Substitutions in a minibinder against an archaeal chorismate-binding protein

A phenylalanine on a β-strand lay at the centre of the site, among other aromatic side chains and next to a loop rich in proline, glycine and basic residues. The target was the chorismate-binding protein of Candidatus Bathyarchaeota archaeon, and the binder was a helical minibinder of 94 residues. All structures and binding outcomes were computed, and none was measured.

Target sequence: MVSCPNCKVKVNPLKEWTYGPKGRKGPTFQVYAFECPNCGLKFRNYLQAGQVKFTLALKEGRFRKVR

Starting binder: MEEEDEEEDEKMFKKIFKMIDKVFSYLFKEAEKLAKSDKKNSERIRQMIEFAQHMKEEFKQKFQQNDEEEVLMLVEAIFDEIIGELKDLLKKLN

This is the structural model for those sequences.
């Protein structure tokens, strides 16, 4: 559950997945995808080691950094 | 219906990883060697850090030409994690 970057309502993730190497140590990301029920903004949080590193939001057909 | 976008994101991450995989494989293997046997090779770790910083900038320039902000953010975060781990290892040796 996180705050929507646009309207600040609390939002639960729709989907989650992990990027990273298989079978060896290396960089990994946990990704959470959201759609705000209040304003409709589609955004994603990218986490490393449990911390959000950046957030992208869908604007005009492209994901762009919002923090 | 939005599942096609998620498959493209997985393909994008794998593509980025393949493009820089040789760099990561090299650094990972060198880090394993240092973790197992060499406990006083700070200069080698510094060389690995400098190499990783150099490759980070080369890949950032490559992806800036493609105007792909998500790719740039992923590349930066990936390299920063590896560089951070190398700096932590250097700190333990000193």
């Amino acid at each position: 559950m996180v705050s929507c970057p646009n309207c600040k309502v609390k939002v639960n993730p729709l989907k989650e997945w992990t990027y990273g190497p298989k079978g060896r140590k290396g960089p990994t990301f946990q990704v959470y995808a959201f759609e705000c029920p209040n304003c409709g903004l589609k955004f994603r949080n990218y986490l490393q080691a449990g911390q959000v590193k950046f957030t992208l939001a869908l604007k005009e057909g492209r994901f762009r950094k919002v923090r | 219906m939005e599942e096609e976008d998620e498959e493209e994101d997985e393909k994008m991450f794998k593509k980025i990883f393949k493009m820089i995989d040789k760099v990561f494989s090299y650094l990972f293997k060198e880090a394993e060697k240092l973790a197992k046997s060499d406990k006083k090779n700070s200069e080698r770790i510094r060389q690995m850090i400098e190499f990783a910083q150099h490759m980070k900038e080369e890949f950032k320039q490559k992806f800036q030409q493609n105007d792909e902000e998500e790719v740039l953010m992923l590349v930066e975060a990936i390299f920063d994690e590896i560089i951070g781990e190398l700096k932590d290892l250097l700190k333990k040796l000193n």

Initially, binder helix 1 ran past target Tyr19 and the loop from Gly20 to Pro27, while helix 3 covered target Phe29, Tyr46 and Phe54. Each mutant was made from and compared with the parent, the best design at that point. Residues belong to the binder unless assigned to the target.

The substitutions p.Glu6Asn and p.Phe17Asn were predicted to make binding neither tighter nor looser. Position 6 lost its salt bridge to target Lys15. Phe17 had only grazed the target loop, whereas Asn17 met target Tyr19 and hydrogen-bonded to the Gly20 backbone. Loss and gain may have cancelled, and the parent was kept.

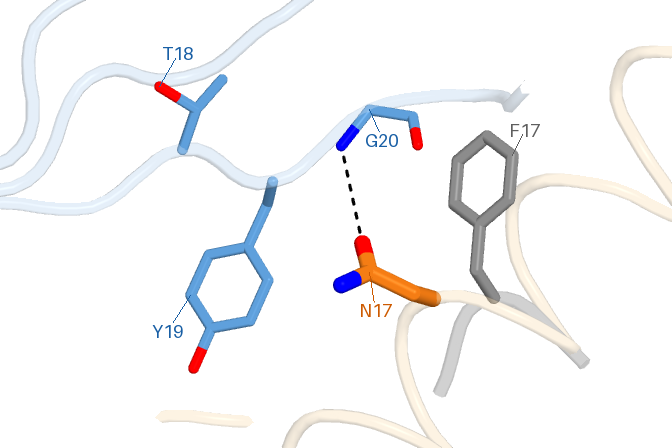
Substitution p.Phe17Asn, with the old binder laid onto the new pose, the old side chain gray, the new one orange, and target Thr18, Tyr19 and Gly20 blue. Here and below, any dashes link polar atoms that lie close in one sampled model; only those that persist from model to model count as bonds in the text.

In helix 3, p.Met73Gln was computed to be favorable for binding. The polar glutamine lay against target Phe54 and Lys65, as methionine had. Asp67 gained a salt bridge to target Arg62, but Glu69 lost one to target Arg64 and a backbone hydrogen bond, so the contacts offered no clear explanation. This mutant became the parent.

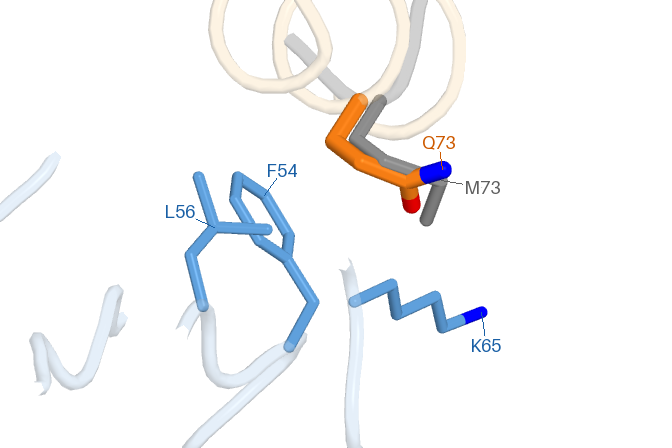
Substitution p.Met73Gln beside target Phe54, Leu56 and Lys65.

For the mutant combining p.Asp9Arg, p.Phe13Val, p.Phe24Tyr and the reversion p.Gln73Met, modelled binding was on par with the parent's. Arg9 approached the like charge of target Arg44, and the smaller Val13 kept target Tyr19 but lost Gly20 and Phe29. Tyr24 extended its packing from target Pro27 to Lys25 and Gly26, perhaps compensating. The set was not retained.

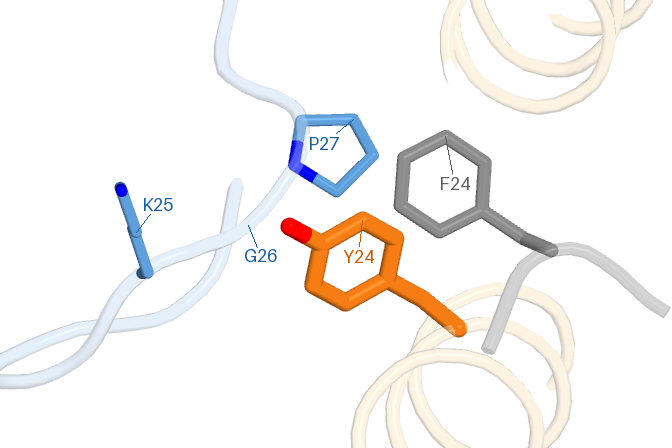
Substitution p.Phe24Tyr beside target Lys25, Gly26 and Pro27.

Together, p.Asp21Thr and p.Leu74Phe were predicted to give a much looser binder. Asp21 had paired with target Arg24, and Leu74 had nestled among target Tyr19, Phe29, Tyr46 and Phe54. A lost charge or a crowding ring could have been responsible, but no reliable pose emerged to tell. Both were discarded.

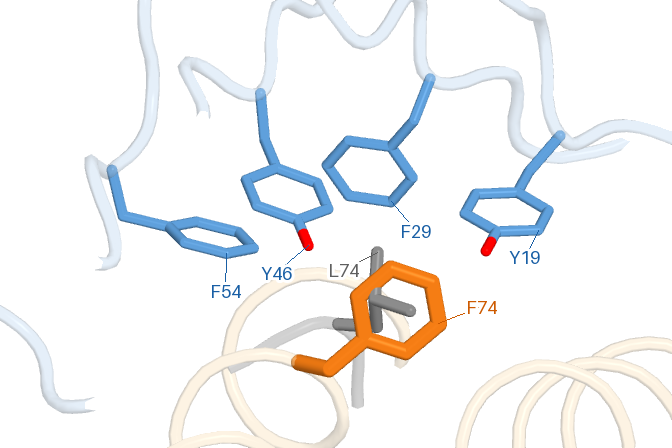
Substitution p.Leu74Phe with target Tyr19, Phe29, Tyr46 and Phe54.

The set p.Asp9Arg, p.Phe17Tyr, p.Phe24Tyr and p.Glu81His was computed to be highly favorable for binding. Arg9 lay against target Trp17 as well as Tyr19, a pairing that suits its flat cationic group, despite nearby target Lys15. Both tyrosines preserved the loop contacts of the phenylalanines. His81 kept the hydrogen bond to target Gln48 and added packing against target Pro27. No single substitution could be credited, and all four were carried forward.

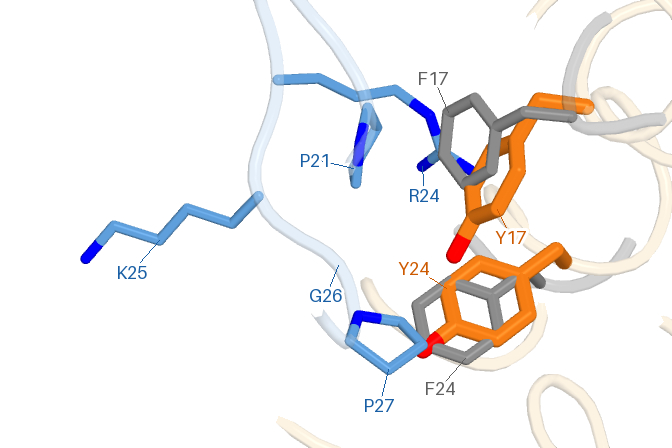
Substitutions p.Phe17Tyr and p.Phe24Tyr with target Pro21, Arg24, Lys25, Gly26 and Pro27.

With p.Glu10Asp, p.Phe13Val, p.Ala77Val and p.Lys92Ala, modelled binding was far weaker than the parent's. The binder shifted, and the salt bridge at position 10 moved from target Lys22 to Arg44. Val13 retained only target Tyr19, which Arg9 and Met12 both left. Val77 still touched target Phe29, and position 92 remained outside the interface. The parent stood.

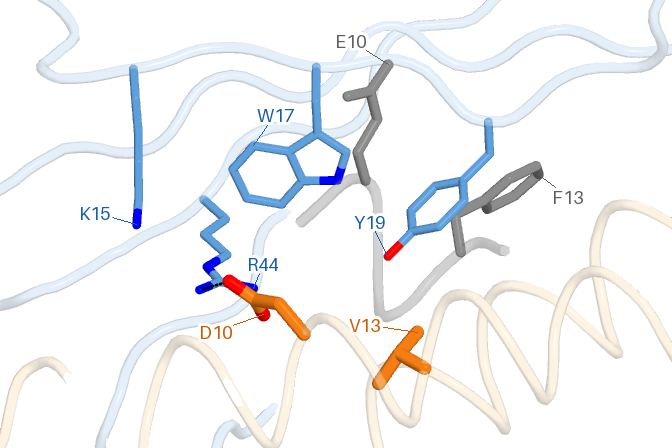
Substitutions p.Phe13Val and p.Glu10Asp with target Lys15, Trp17, Tyr19 and Arg44, the old binder laid onto the new pose.

On its own, p.Ala77Val was predicted to loosen binding greatly and was rejected. Alanine had touched only target Phe29, whereas valine also reached target Lys53 and Phe54, and Arg9 and Met12 again left target Tyr19. The branched side chain probably took up too much room where helix 3 approached the sheet.

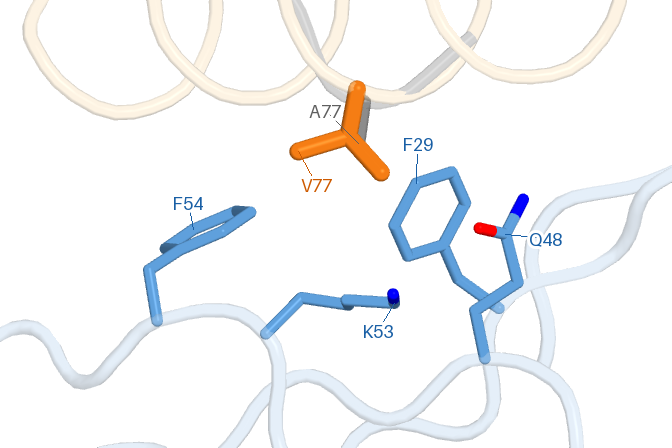
Substitution p.Ala77Val with target Phe29, Gln48, Lys53 and Phe54.

The pair p.Glu69Leu and p.His81Tyr was computed to be strongly unfavorable, and the binder could not be placed with confidence. Glu69 had rested against target Phe63, Arg64 and Lys65, a basic stretch suited to an acid. Tyrosine may also have been too long to copy the histidine's bond to target Gln48. Neither was kept.

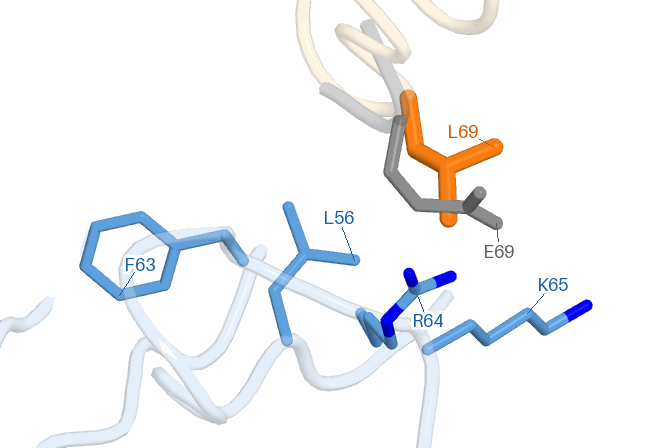
Substitution p.Glu69Leu with target Leu56, Phe63, Arg64 and Lys65.

For the mutant carrying p.Ile16Ala, p.Tyr26Arg, p.Met55Glu and p.Leu74Met, expected binding was much weaker than the parent's. In a shifted pose, Met74 held target Phe29 but lost the leucine's contacts with target Tyr19 and Phe54. The other positions had no stable target contact, although they could have affected the binder's fold. The parent was unchanged.

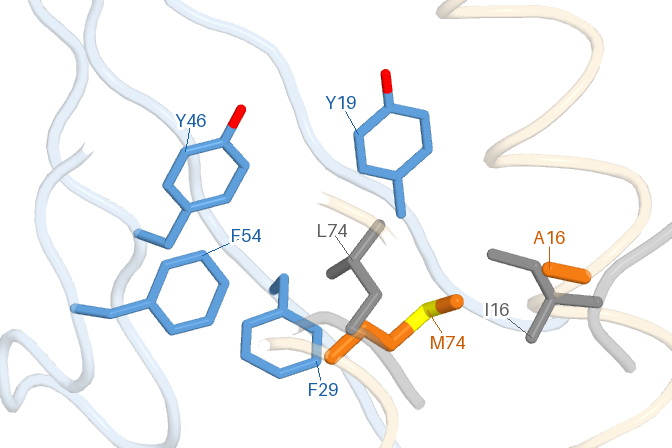
Substitutions p.Leu74Met and p.Ile16Ala with target Tyr19, Phe29, Tyr46 and Phe54.

The substitutions p.Lys14Arg and p.Lys18Asp were predicted to give a tighter binder. Neither lysine had engaged the target steadily, nor did Arg14, but Asp18 formed a salt bridge with target Arg24. Reversing a charge beside the basic loop was a plausible cause, though it was not tested alone. Both entered the parent.

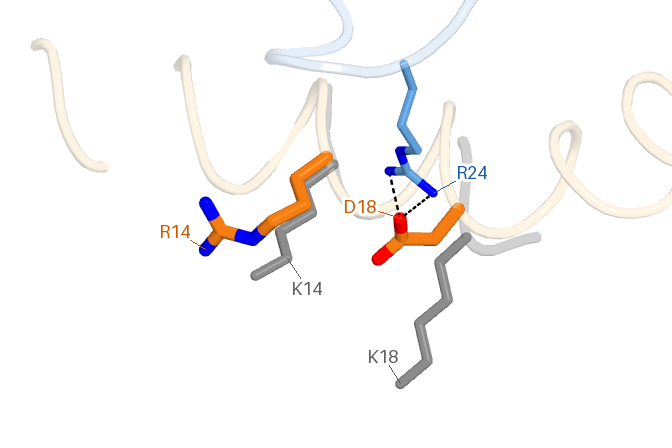
Substitutions p.Lys14Arg and p.Lys18Asp with target Arg24.

Combining p.Glu10Arg with p.Phe13Met was computed to be very unfavorable for binding. Phe13 had spanned target Tyr19, Gly20 and Phe29, while Glu10 had brushed target Thr18 and Lys22. Neither replacement held a contact, and the binder moved. Loss of the ring, added positive charge near a basic surface, or both may have mattered. The pair was dropped.

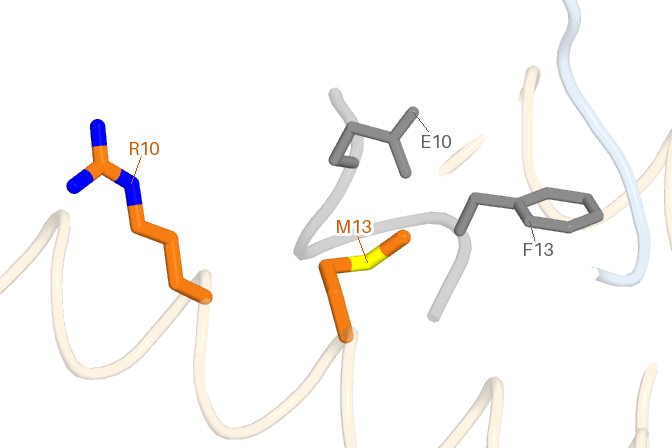
Substitutions p.Phe13Met and p.Glu10Arg, the old binder laid onto the new pose, with no target residue near enough to draw.

With p.Ala77Lys, modelled binding was far weaker than the parent's, and no dependable pose was found. A long, charged side chain presumably could not fit where the alanine's methyl group had met target Phe29, consistent with the valine result. Ala77 stayed.

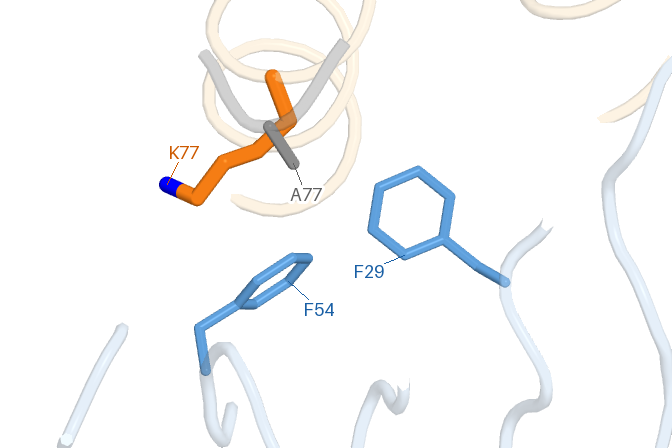
Substitution p.Ala77Lys with target Phe29 and Phe54.

The set p.Glu4Arg, p.Glu70Ala, p.Leu74Gln and p.Ala77Met was predicted to loosen binding greatly, leaving the pose uncertain. Both glutamates had formed salt bridges with target Arg44, and Glu70 had also hydrogen-bonded to target Tyr19 and Tyr46. The mutant removed these acids and brought polarity and bulk to positions facing target Phe29. The effects were inseparable, and the parent was kept.

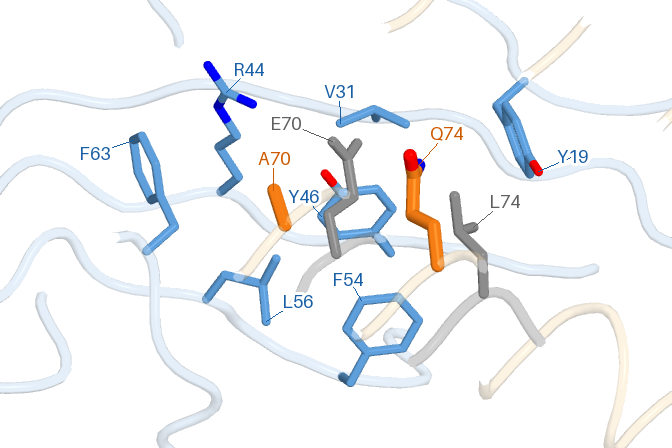
Substitutions p.Glu70Ala and p.Leu74Gln with target residues including Tyr19, Arg44, Tyr46 and Phe54.

Alone, p.Asp21Thr was computed to be strongly unfavorable and was not adopted. The salt bridge to target Arg24 became a hydrogen bond, and Arg9 lost target Trp17 and Tyr19. Threonine, which is short, neutral and a poor helix former, may have held the arginine less well or unsettled helix 1.

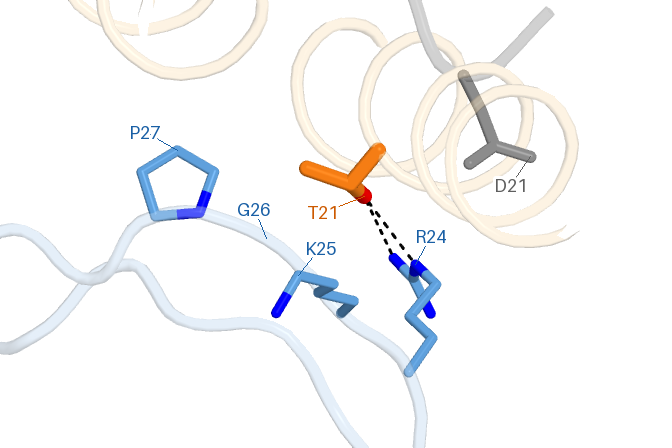
Substitution p.Asp21Thr with target Arg24, Lys25, Gly26 and Pro27.

For the p.Tyr24Trp mutant, expected binding was much weaker than the parent's. Tyrosine had lain along target Lys25 and Gly26, whereas tryptophan sat on target Pro27. Tyr17 and Phe28 both lost their contacts with target Lys25, suggesting that the larger ring disturbed the fit against the loop. Tyr24 was retained.

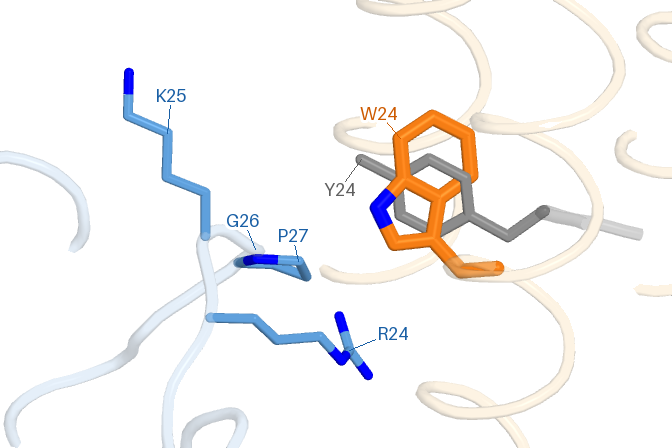
Substitution p.Tyr24Trp with target Arg24, Lys25, Gly26 and Pro27.

The substitution p.Asp21Tyr was predicted to make the binder tighter and was carried forward. The salt bridge with target Arg24 gave way to packing against the same residue. A ring can offer arginine a broad face that threonine cannot, and with Asp18 already supplying a counter-charge, this may have been worth more than another acid.

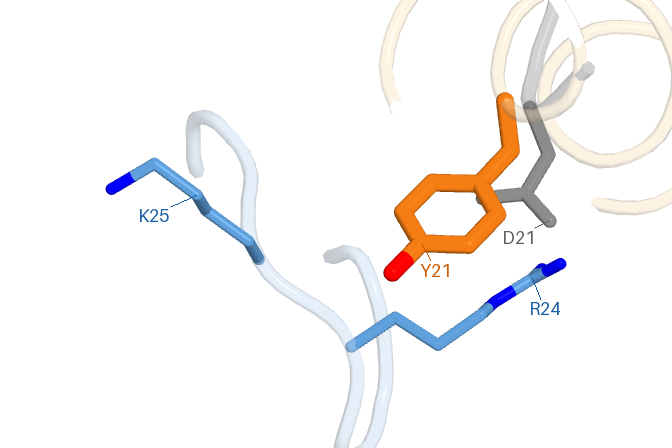
Substitution p.Asp21Tyr with target Arg24 and Lys25.

Farther along helix 1, p.Glu32Gln was computed to be neutral for binding. Neither side chain made lasting contact with the target, which probably explained why the charge mattered little. The parent stood.

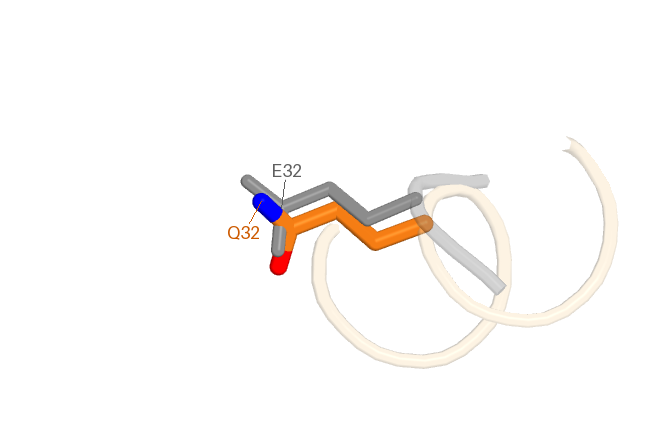
Substitution p.Glu32Gln, with no target residue near enough to draw.

With p.Arg9Glu, p.Tyr17Phe, p.Leu74Ile and p.Glu85Asp, modelled binding was far weaker than the parent's. The pose changed, and Glu9 lost the arginine's packing against target Trp17 and Tyr19. Phe17, lacking a hydroxyl, gave up the bond to the target Lys25 backbone and moved to Tyr19. Ile74 exchanged target Phe54 for Tyr46. A new salt bridge from Asp85 to target Lys25 apparently did not compensate, and the set was discarded.

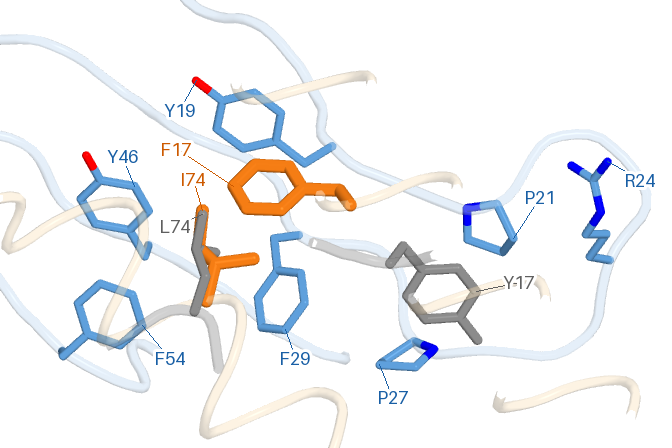
Substitutions p.Leu74Ile and p.Tyr17Phe with target residues including Tyr19, Pro21, Phe29, Tyr46 and Phe54.

The best design overall carried p.Asp9Arg, p.Lys14Arg, p.Phe17Tyr, p.Lys18Asp, p.Asp21Tyr, p.Phe24Tyr, p.Met73Gln and p.Glu81His. It was predicted to bind far better than the starting binder, through a confidently modelled interface.

Final binder: MEEEDEEEREKMFRKIYDMIYKVYSYLFKEAEKLAKSDKKNSERIRQMIEFAQHMKEEFKQKFQQNDEEEVLQLVEAIFDHIIGELKDLLKKLN

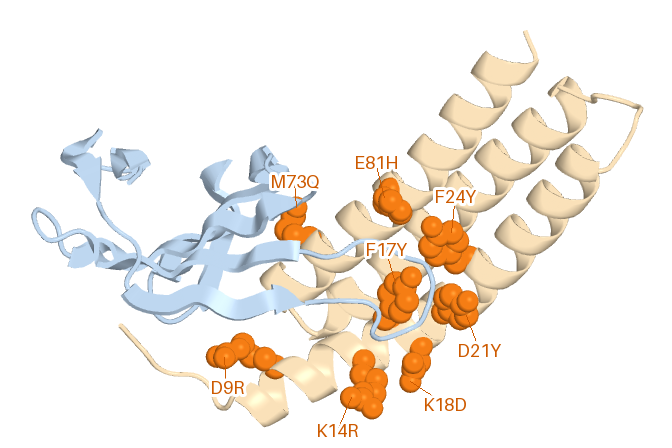
The final complex, with the target pale blue, the binder pale orange and side chains that differ from the start as orange spheres.

Overall, the predictions favored a close nonpolar fit over target Phe29, made by Phe13, Leu74, Ile78 and a very small side chain at position 77. Around it, they favored designs with acids at positions 4, 67 and 70 facing target Arg44, Arg62 and Arg64, glutamine at 73, a hydrogen-bonding partner for target Gln48 at 81, and arginine at 9 against target Trp17 and Tyr19. Along the target's basic loop, the preferred arrangement had tyrosines at 17, 21 and 24 and an acid at 18. Single substitutions argued against valine or lysine at 77, threonine at 21 and tryptophan at 24. The choices at 9, 17, 18 and 81, and the case for keeping Phe13, Glu70 and Leu74, rested on combined substitutions and were less certain.